The target is peptidoglycan-associated lipoprotein from unclassified Elusimicrobiota.

Target sequence: MISKIIRRRAGRTAALCLVFALGACTKAKLVKKPSADVQPAAQTETGWMDEPDIHNAQFAANPELRPVHFGFDRYYLDEAAREILRQNAEVIKKKPEWEVLVEGHCDERGTVQYNLALGQKRAQVTRKYYLMLGIPGDRIATISYGEENPVCREATDECWLKNRRAEAKIKTPLTRKASSTESMQQAAPQ

Starting minibinder sequence: MFEERVSAFQRRVVLRVFRRRLRRLREEGGTPEEYRALRDAFEEFFRLYGVGAEDLEDLWRELR

Folding the sequences together gives this model.
Amino acid sequence: MISKIIRRRAGRTAALCLVFALGACTKAKLVKKPSADVQPAAQTETGWMDEPDIHNAQFAANPELRPVHFGFDRYYLDEAAREILRQNAEVIKKKPEWEVLVEGHCDERGTVQYNLALGQKRAQVTRKYYLMLGIPGDRIATISYGEENPVCREATDECWLKNRRAEAKIKTPLTRKASSTESMQQAAPQ
Amino acid sequence: MFEERVSAFQRRVVLRVFRRRLRRLREEGGTPEEYRALRDAFEEFFRLYGVGAEDLEDLWRELR
């Protein structure tokens, strides 16, 4: 199946793509002089606007739950990360009704499938630490976004550090039941 | 169930990542061997999250 899609697209467009892609992109870069510094970052990053970040709408960020960050190509929780998770866990424990989704994220370096796996390891090590802190396992799950949901898109060390993270999103019974008539019955306790 | 909802969402993320890589490979003029290698690299994710031939066929139709 993949080979047939490739053959249809690559057969005709391969020769034209080589000529137009190299010539057009190069000429477009050379011709664009409205501002000396506008085309590198803004134009390369506009490709990201075609594919918005993917989110689970049932889970929301909570400002009391801070992200933890990782070194390049690492999924080790250092002492600073562990302290953040301890503080997060105290908040989570006060809300036994919360469902907690631990998201793993990477910067864009490496293959997309490698980063999908690395994000999974980051989420899993974070979940494991929450379990050790006493959060019940049936309330906490993991997901990996790999490099798909960056918080920063520049190709800089500062930006990459921000993206190498695990963070917790929360779903409450009210949010989980927002599309249910049972929430109306609970709001009218007669 | 919570686990089922999260697994379904992870499946969507896997498909999105695979689709983005397919699109890039098409734009670069990828060979049949390169497309096969890309699918093979994702095979474990497809198995873990139940991505089947119908899902992949939908992706290929979109990229035509």

All structures and binding effects here are predictions from computer models of the interface, and none has been measured.

How is the binder mutation V13L expected to affect binding?

Binding is likely impaired, so the starting design remains the parent sequence. Leucine touches the same target residues as valine, I54 and Y145, but the binder shifts: its F9 leaves Y145, and its R16 loses hydrogen bonds to the target backbone at E51 and P52. The cost may lie in that rearrangement.

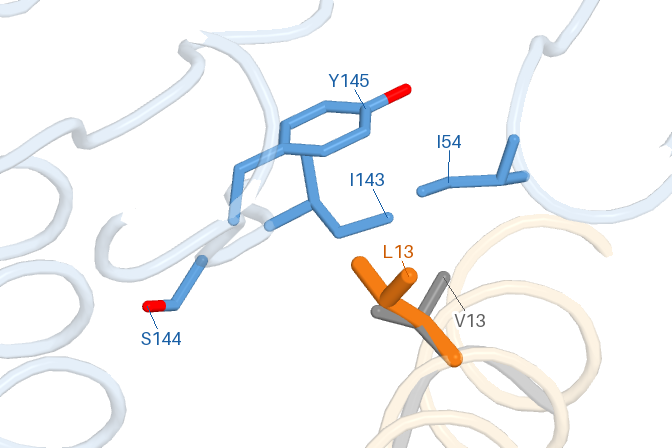
V13L near target I54 and Y145, with the old binder overlaid on the new pose, the old side chain gray, the new one orange and target residues blue. In every panel, a dashed line is a polar contact in that particular model; some don't hold up in repeat predictions, and the text doesn't count them.

Does F2L/F9Q enhance predicted binding?

Yes, and this mutant becomes the parent sequence. In helix 1, L2 keeps the phenylalanine's contacts with target F59, E99, R139, I140 and A141. Q9 gives up packing against target I54, H55 and Y145, but stays against I143 and hydrogen bonds to N56. A polar side chain may suit that loop, though neither mutation can be credited alone. The gain comes even though binder R16 again loses its backbone hydrogen bonds.

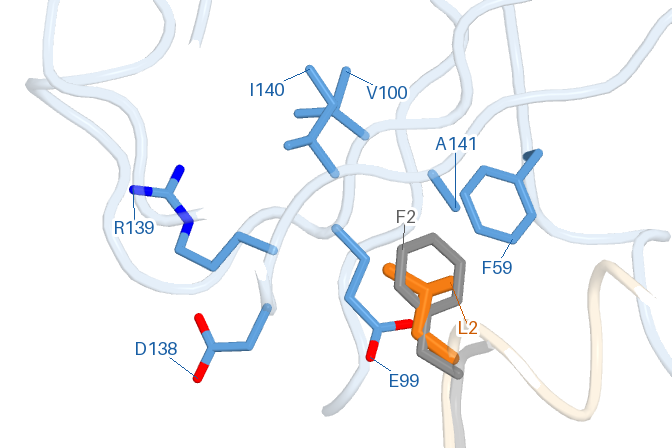
F2L beside target F59, E99 and R139 to A141, with the old binder overlaid on the new pose.

Would you expect R21E/F45L/L59V to loosen the binder's hold?

No, the modelled hold tightens, and all three mutations are kept. E21 in helix 1 loses arginine's salt bridge to target D37 but still rests on V112. L45 in helix 2 stays against target Q113 and L116 while leaving A117, and position 59 in helix 3 has no lasting target contact either way. These contacts do not explain the gain.

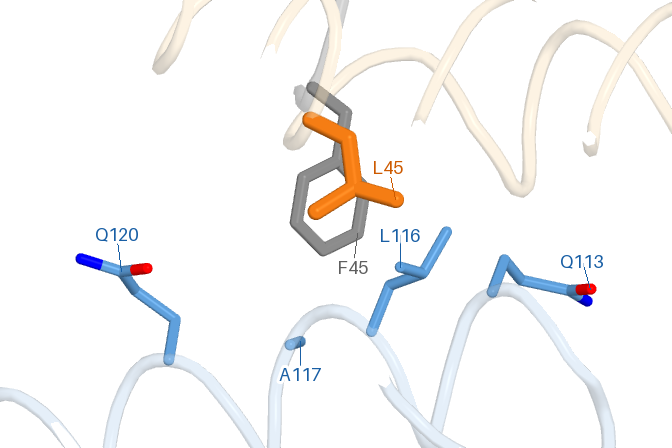
F45L against target Q113, L116, A117 and Q120.

Is L45D predicted to bind the target more strongly?

No, it appears to bind far more weakly and is dropped. Aspartate abandons target Q113 and L116 for a salt bridge with target R9. Binder F46 moves onto the vacated patch, while binder A41 loses Q113 and Y49 loses its hydrogen bond to target Q120. A short, charged side chain probably cannot replace leucine's nonpolar packing.

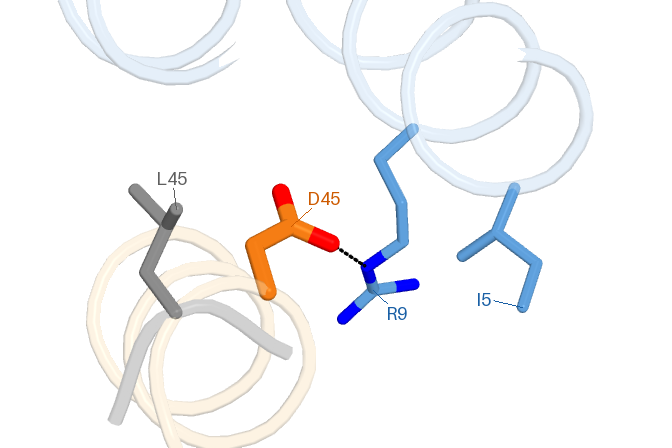
L45D near target I5 and R9, with the old binder overlaid on the new pose.

What is the expected outcome of L2P/V13T/R20W relative to the parent sequence?

Binding is likely much impaired, and the mutant, which cannot be placed reliably on the target, is discarded. In the parent sequence, L2 covers the patch around target F59, V13 meets target Y145, and R20 pairs with target E148. Proline could disturb the first contact, threonine adds polarity to the second, and tryptophan cannot form a salt bridge. Their shares of the loss are unknown.

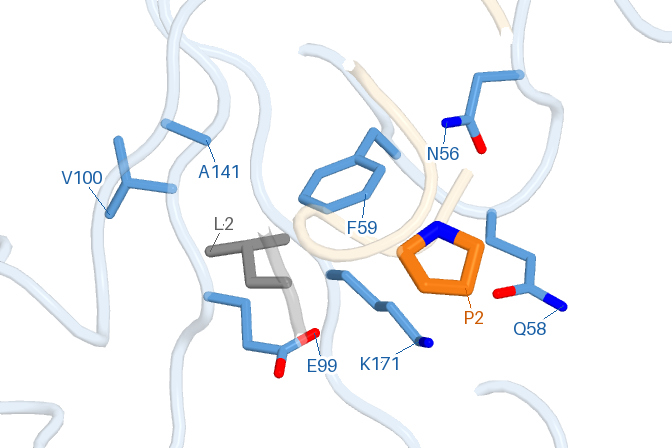
L2P near target F59, E99 and A141, with the mutant overlaid on the earlier design's pose.

Does R23Y enhance binding in the model?

No, predicted binding is about the same, and R23 stays. Neither side chain at this helix 1 position keeps a stable contact with the target, so the lost charge and added ring probably have little to act on.

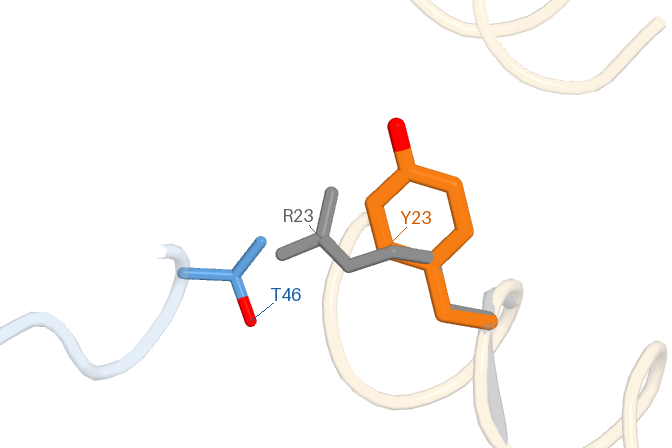
R23Y near target T46, with the old binder overlaid on the new pose.

Would you expect L2F/V13L to weaken the hold on the target?

No, the predicted hold is essentially unchanged, and the parent sequence stands. Phenylalanine returns to the patch around target F59 that leucine already covers, while L13 adds target I54 to its contact with Y145. The extra bulk brings no net benefit, although the two effects could be cancelling.

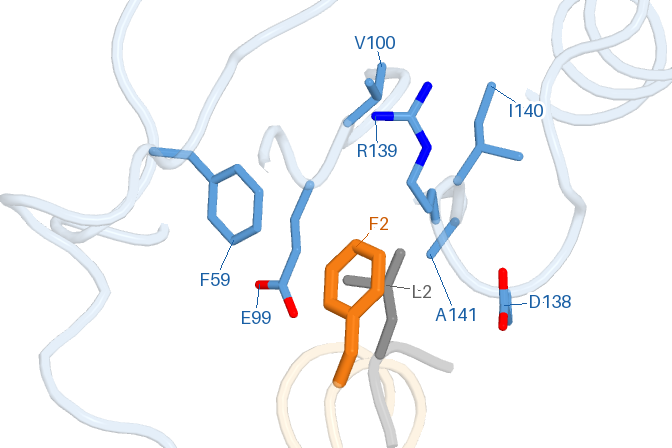
L2F beside target F59, E99 and R139 to A141, with the old binder overlaid on the new pose.

Is E21V predicted to bind more strongly?

No, it appears to bind more weakly, so E21 is retained. Glutamate lies against target V112, whereas valine only grazes it. A hydrophobic partner might seem a natural match for V112, but reach may matter more, since the longer arginine and glutamate both make this contact.

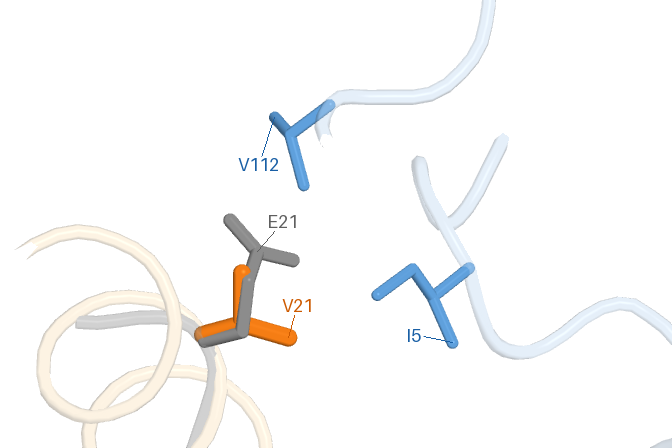
E21V near target I5 and V112, with the old binder overlaid on the new pose.

How is R12N/A41L expected to compare with the parent sequence?

Binding is likely impaired, and neither mutation is kept. R12 in helix 1 has no settled target partner, and asparagine only brushes target W48, D53 and I54. In helix 2, L41 meets target Q113 as alanine does. Leucine may crowd that spot, or asparagine may destabilize its helix, but the contacts do not settle the cause.

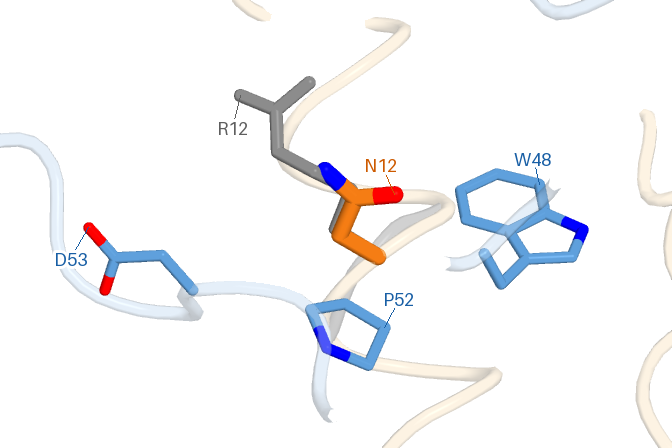
R12N near target W48, P52 and D53, with the old binder overlaid on the new pose.

Does F42G enhance the computed binding?

No, it greatly reduces predicted binding, and F42 stays. The ring rests against target Q113, a contact that vanishes with glycine. Glycine also favors helices poorly, so the loss may combine missing packing with a less stable helix 2.

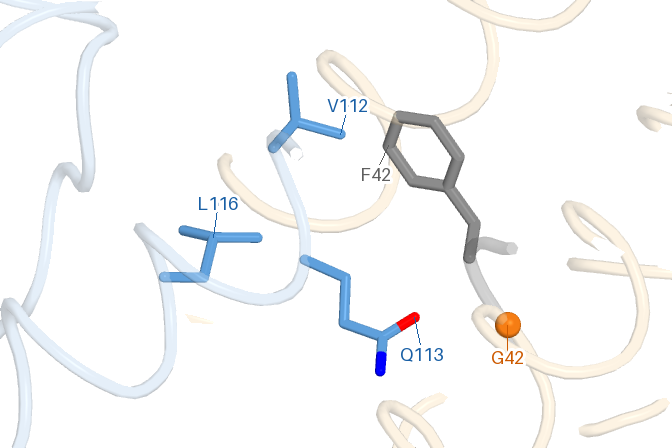
F42G beside target V112, Q113 and L116.

Would you expect Y49F to loosen the binder's grip?

No, the predicted grip tightens, and F49 joins the parent sequence. This helix 2 tyrosine both packs against target Q120 and hydrogen bonds to it, while phenylalanine keeps only the packing. The ring therefore seems to be the useful part. A hydroxyl must shed water to enter an interface, and its hydrogen bond may not repay that cost here.

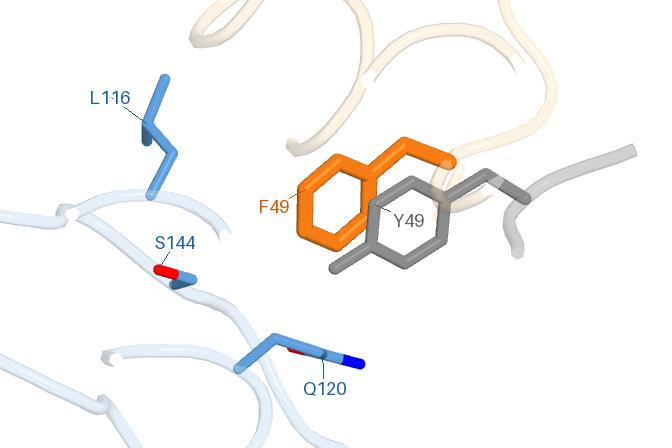
Y49F beside target L116, Q120 and S144.

Is G30A/Y35F predicted to bind the target more strongly?

No, it appears comparable and is not carried forward. Binder position 30 lies in a loop and position 35 in helix 2, and neither engages the target before or after. Unlike Y49F, this removal of a hydroxyl happens away from the interface.

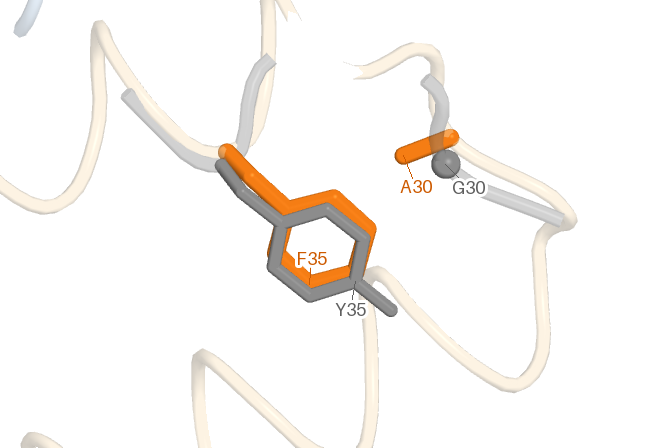
Y35F and G30A, with the old binder overlaid on the new pose and no target residue near enough to draw.

What binding outcome is expected for S7Q/V13L/G30A?

Binding is likely comparable, so the parent sequence is unchanged. Binder positions 7 and 30 make no lasting target contact, and L13 keeps target Y145 but loses I54. Leucine again brings no evident gain. Its earlier cost as a single mutation may depend on the surrounding sequence, or be offset here.

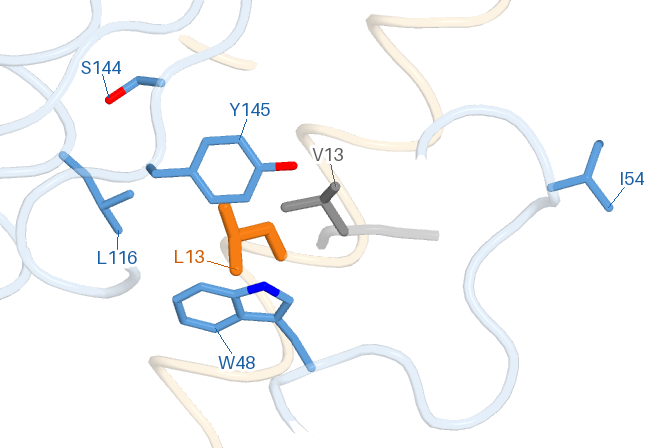
V13L among target W48, I54, L116 and Y145.

Does R23E/R26K/L45R enhance predicted binding?

No, it sharply reduces it, and the mutant is set aside. Binder positions 23 and 26 have no stable target contacts either way. R45 keeps target Q113 but trades L116 and A117 for Y114. As with L45D, binder F46 moves onto Q113 and L116, and binder A41 loses Q113. This resemblance suggests that either charge is unwelcome at position 45, though L45R is not tested alone.

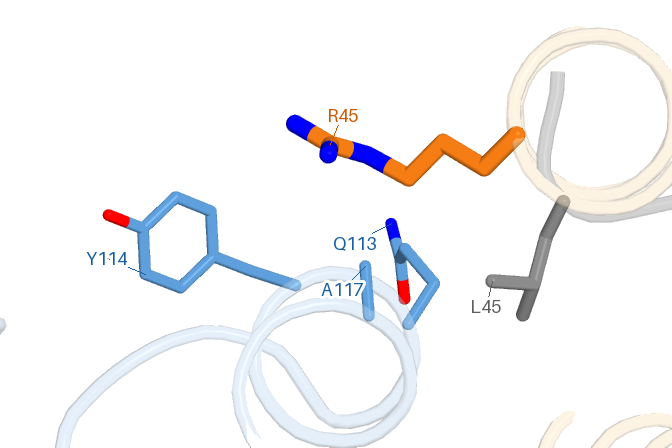
L45R near target Q113, Y114 and A117, with the old binder overlaid on the new pose.

Would you expect L2Y/R16H/F49N to loosen the hold on the target?

Yes, the modelled hold loosens, and the parent sequence stands. Y2 gains a hydrogen bond to the backbone of target V100 but loses R139. H16 stays on target I54 and replaces the salt bridge to E51 with a hydrogen bond. N49 exchanges packing against target Q120 for a hydrogen bond. Together, the new bonds seem not to make up for the lost packing and charge pairing.

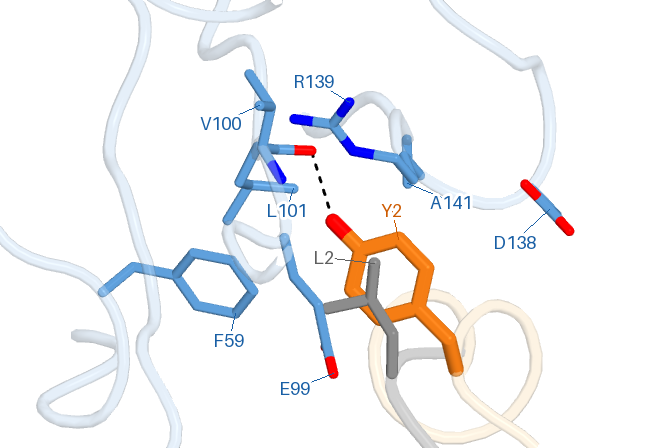
L2Y beside target F59, E99, V100, R139 and A141.

Is R64K predicted to bind more strongly?

No, it appears comparable, and R64 remains. The mutation preserves the positive charge on the binder's last residue, where neither side chain holds on to the target.

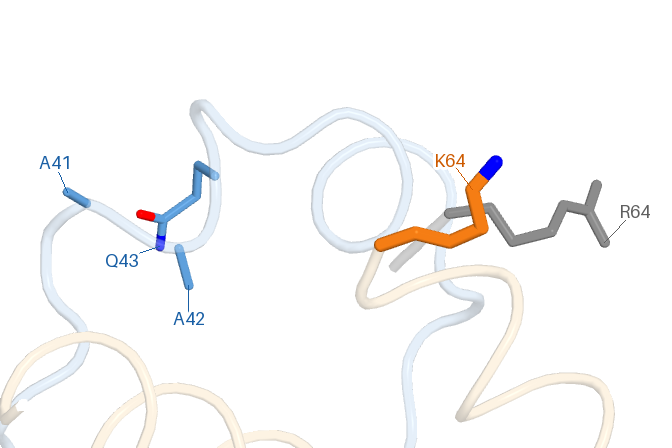
R64K near target A41, A42 and Q43.

How is R5L/L63V expected to fare against the parent sequence?

Binding is likely comparable, and neither mutation is adopted. Binder R5 forms a salt bridge with target E99 but also sits near the positive target K171. Leucine only skims target N56, Q58, F59 and K171, so losing both attraction and repulsion may even out. Position 63 in helix 3 has no persistent target contact with either residue.

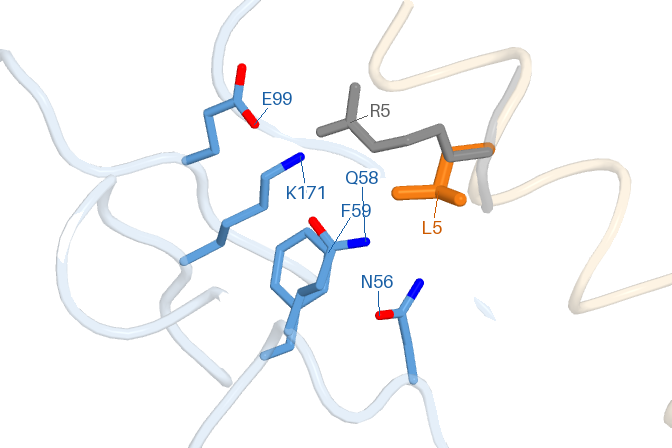
R5L near target N56, Q58, F59, E99 and K171.

Does E3S enhance binding in the model?

No, predicted binding is essentially unaltered, and E3 stays. Although it neighbors binder L2 in helix 1, position 3 finds no regular target partner as glutamate or serine.

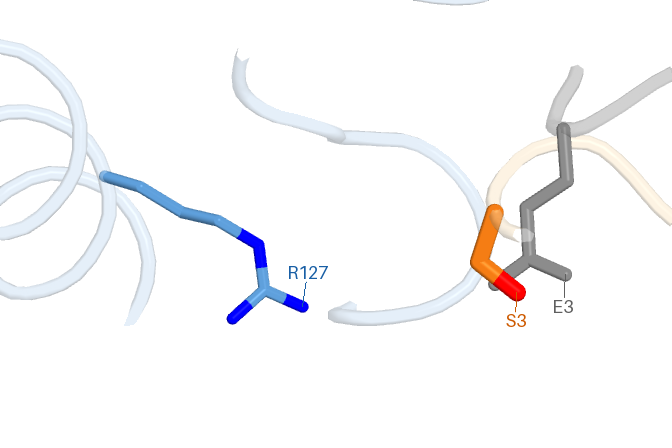
E3S near target R127.

Which design comes out best overall?

It carries F2L/F9Q/R21E/F45L/Y49F/L59V and is predicted to bind far better than the starting design.

Final sequence: MLEERVSAQQRRVVLRVFRRELRRLREEGGTPEEYRALRDAFEELFRLFGVGAEDLEDVWRELR

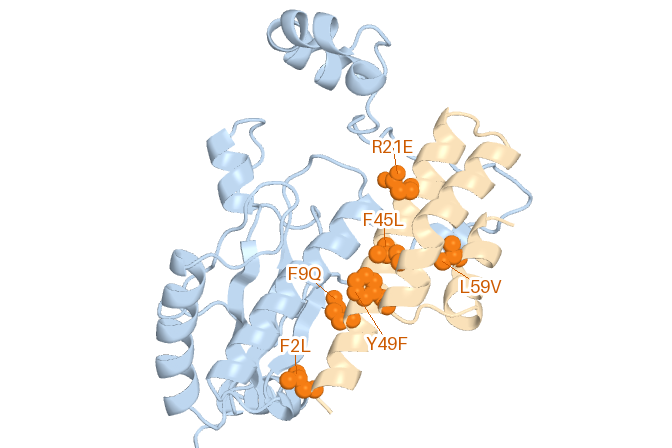
The whole final complex, with the target pale blue, the binder pale orange and side chains that differ from the start as orange spheres.

What does this target want from a binder?

The predictions favor nonpolar packing from helix 2 against the target helix bearing Q113, L116, A117 and Q120. That means phenylalanine at binder position 42, leucine at 45, a ring without the hydroxyl at 49, and perhaps a small residue at 41.

Along helix 1, they favor mixed chemistry. Leucine or phenylalanine at position 2 covers the patch around target F59, and the valines at 6, 13 and 17 meet target L101, Y145 and L116 respectively. Binder Q9 and Q10 hydrogen bond to the target backbone, R16 and R20 pair with target E51 and E148, and position 21 seems to need enough length to reach target V112.

The predictions disfavor charge at binder position 45, glycine at 42 and valine at 21, and show no benefit from enlarging V13. They also caution against trading packing and salt bridges for hydrogen bonds at positions 2, 16 and 49 together. Mutations confined to positions without lasting target contacts leave predicted binding about the same.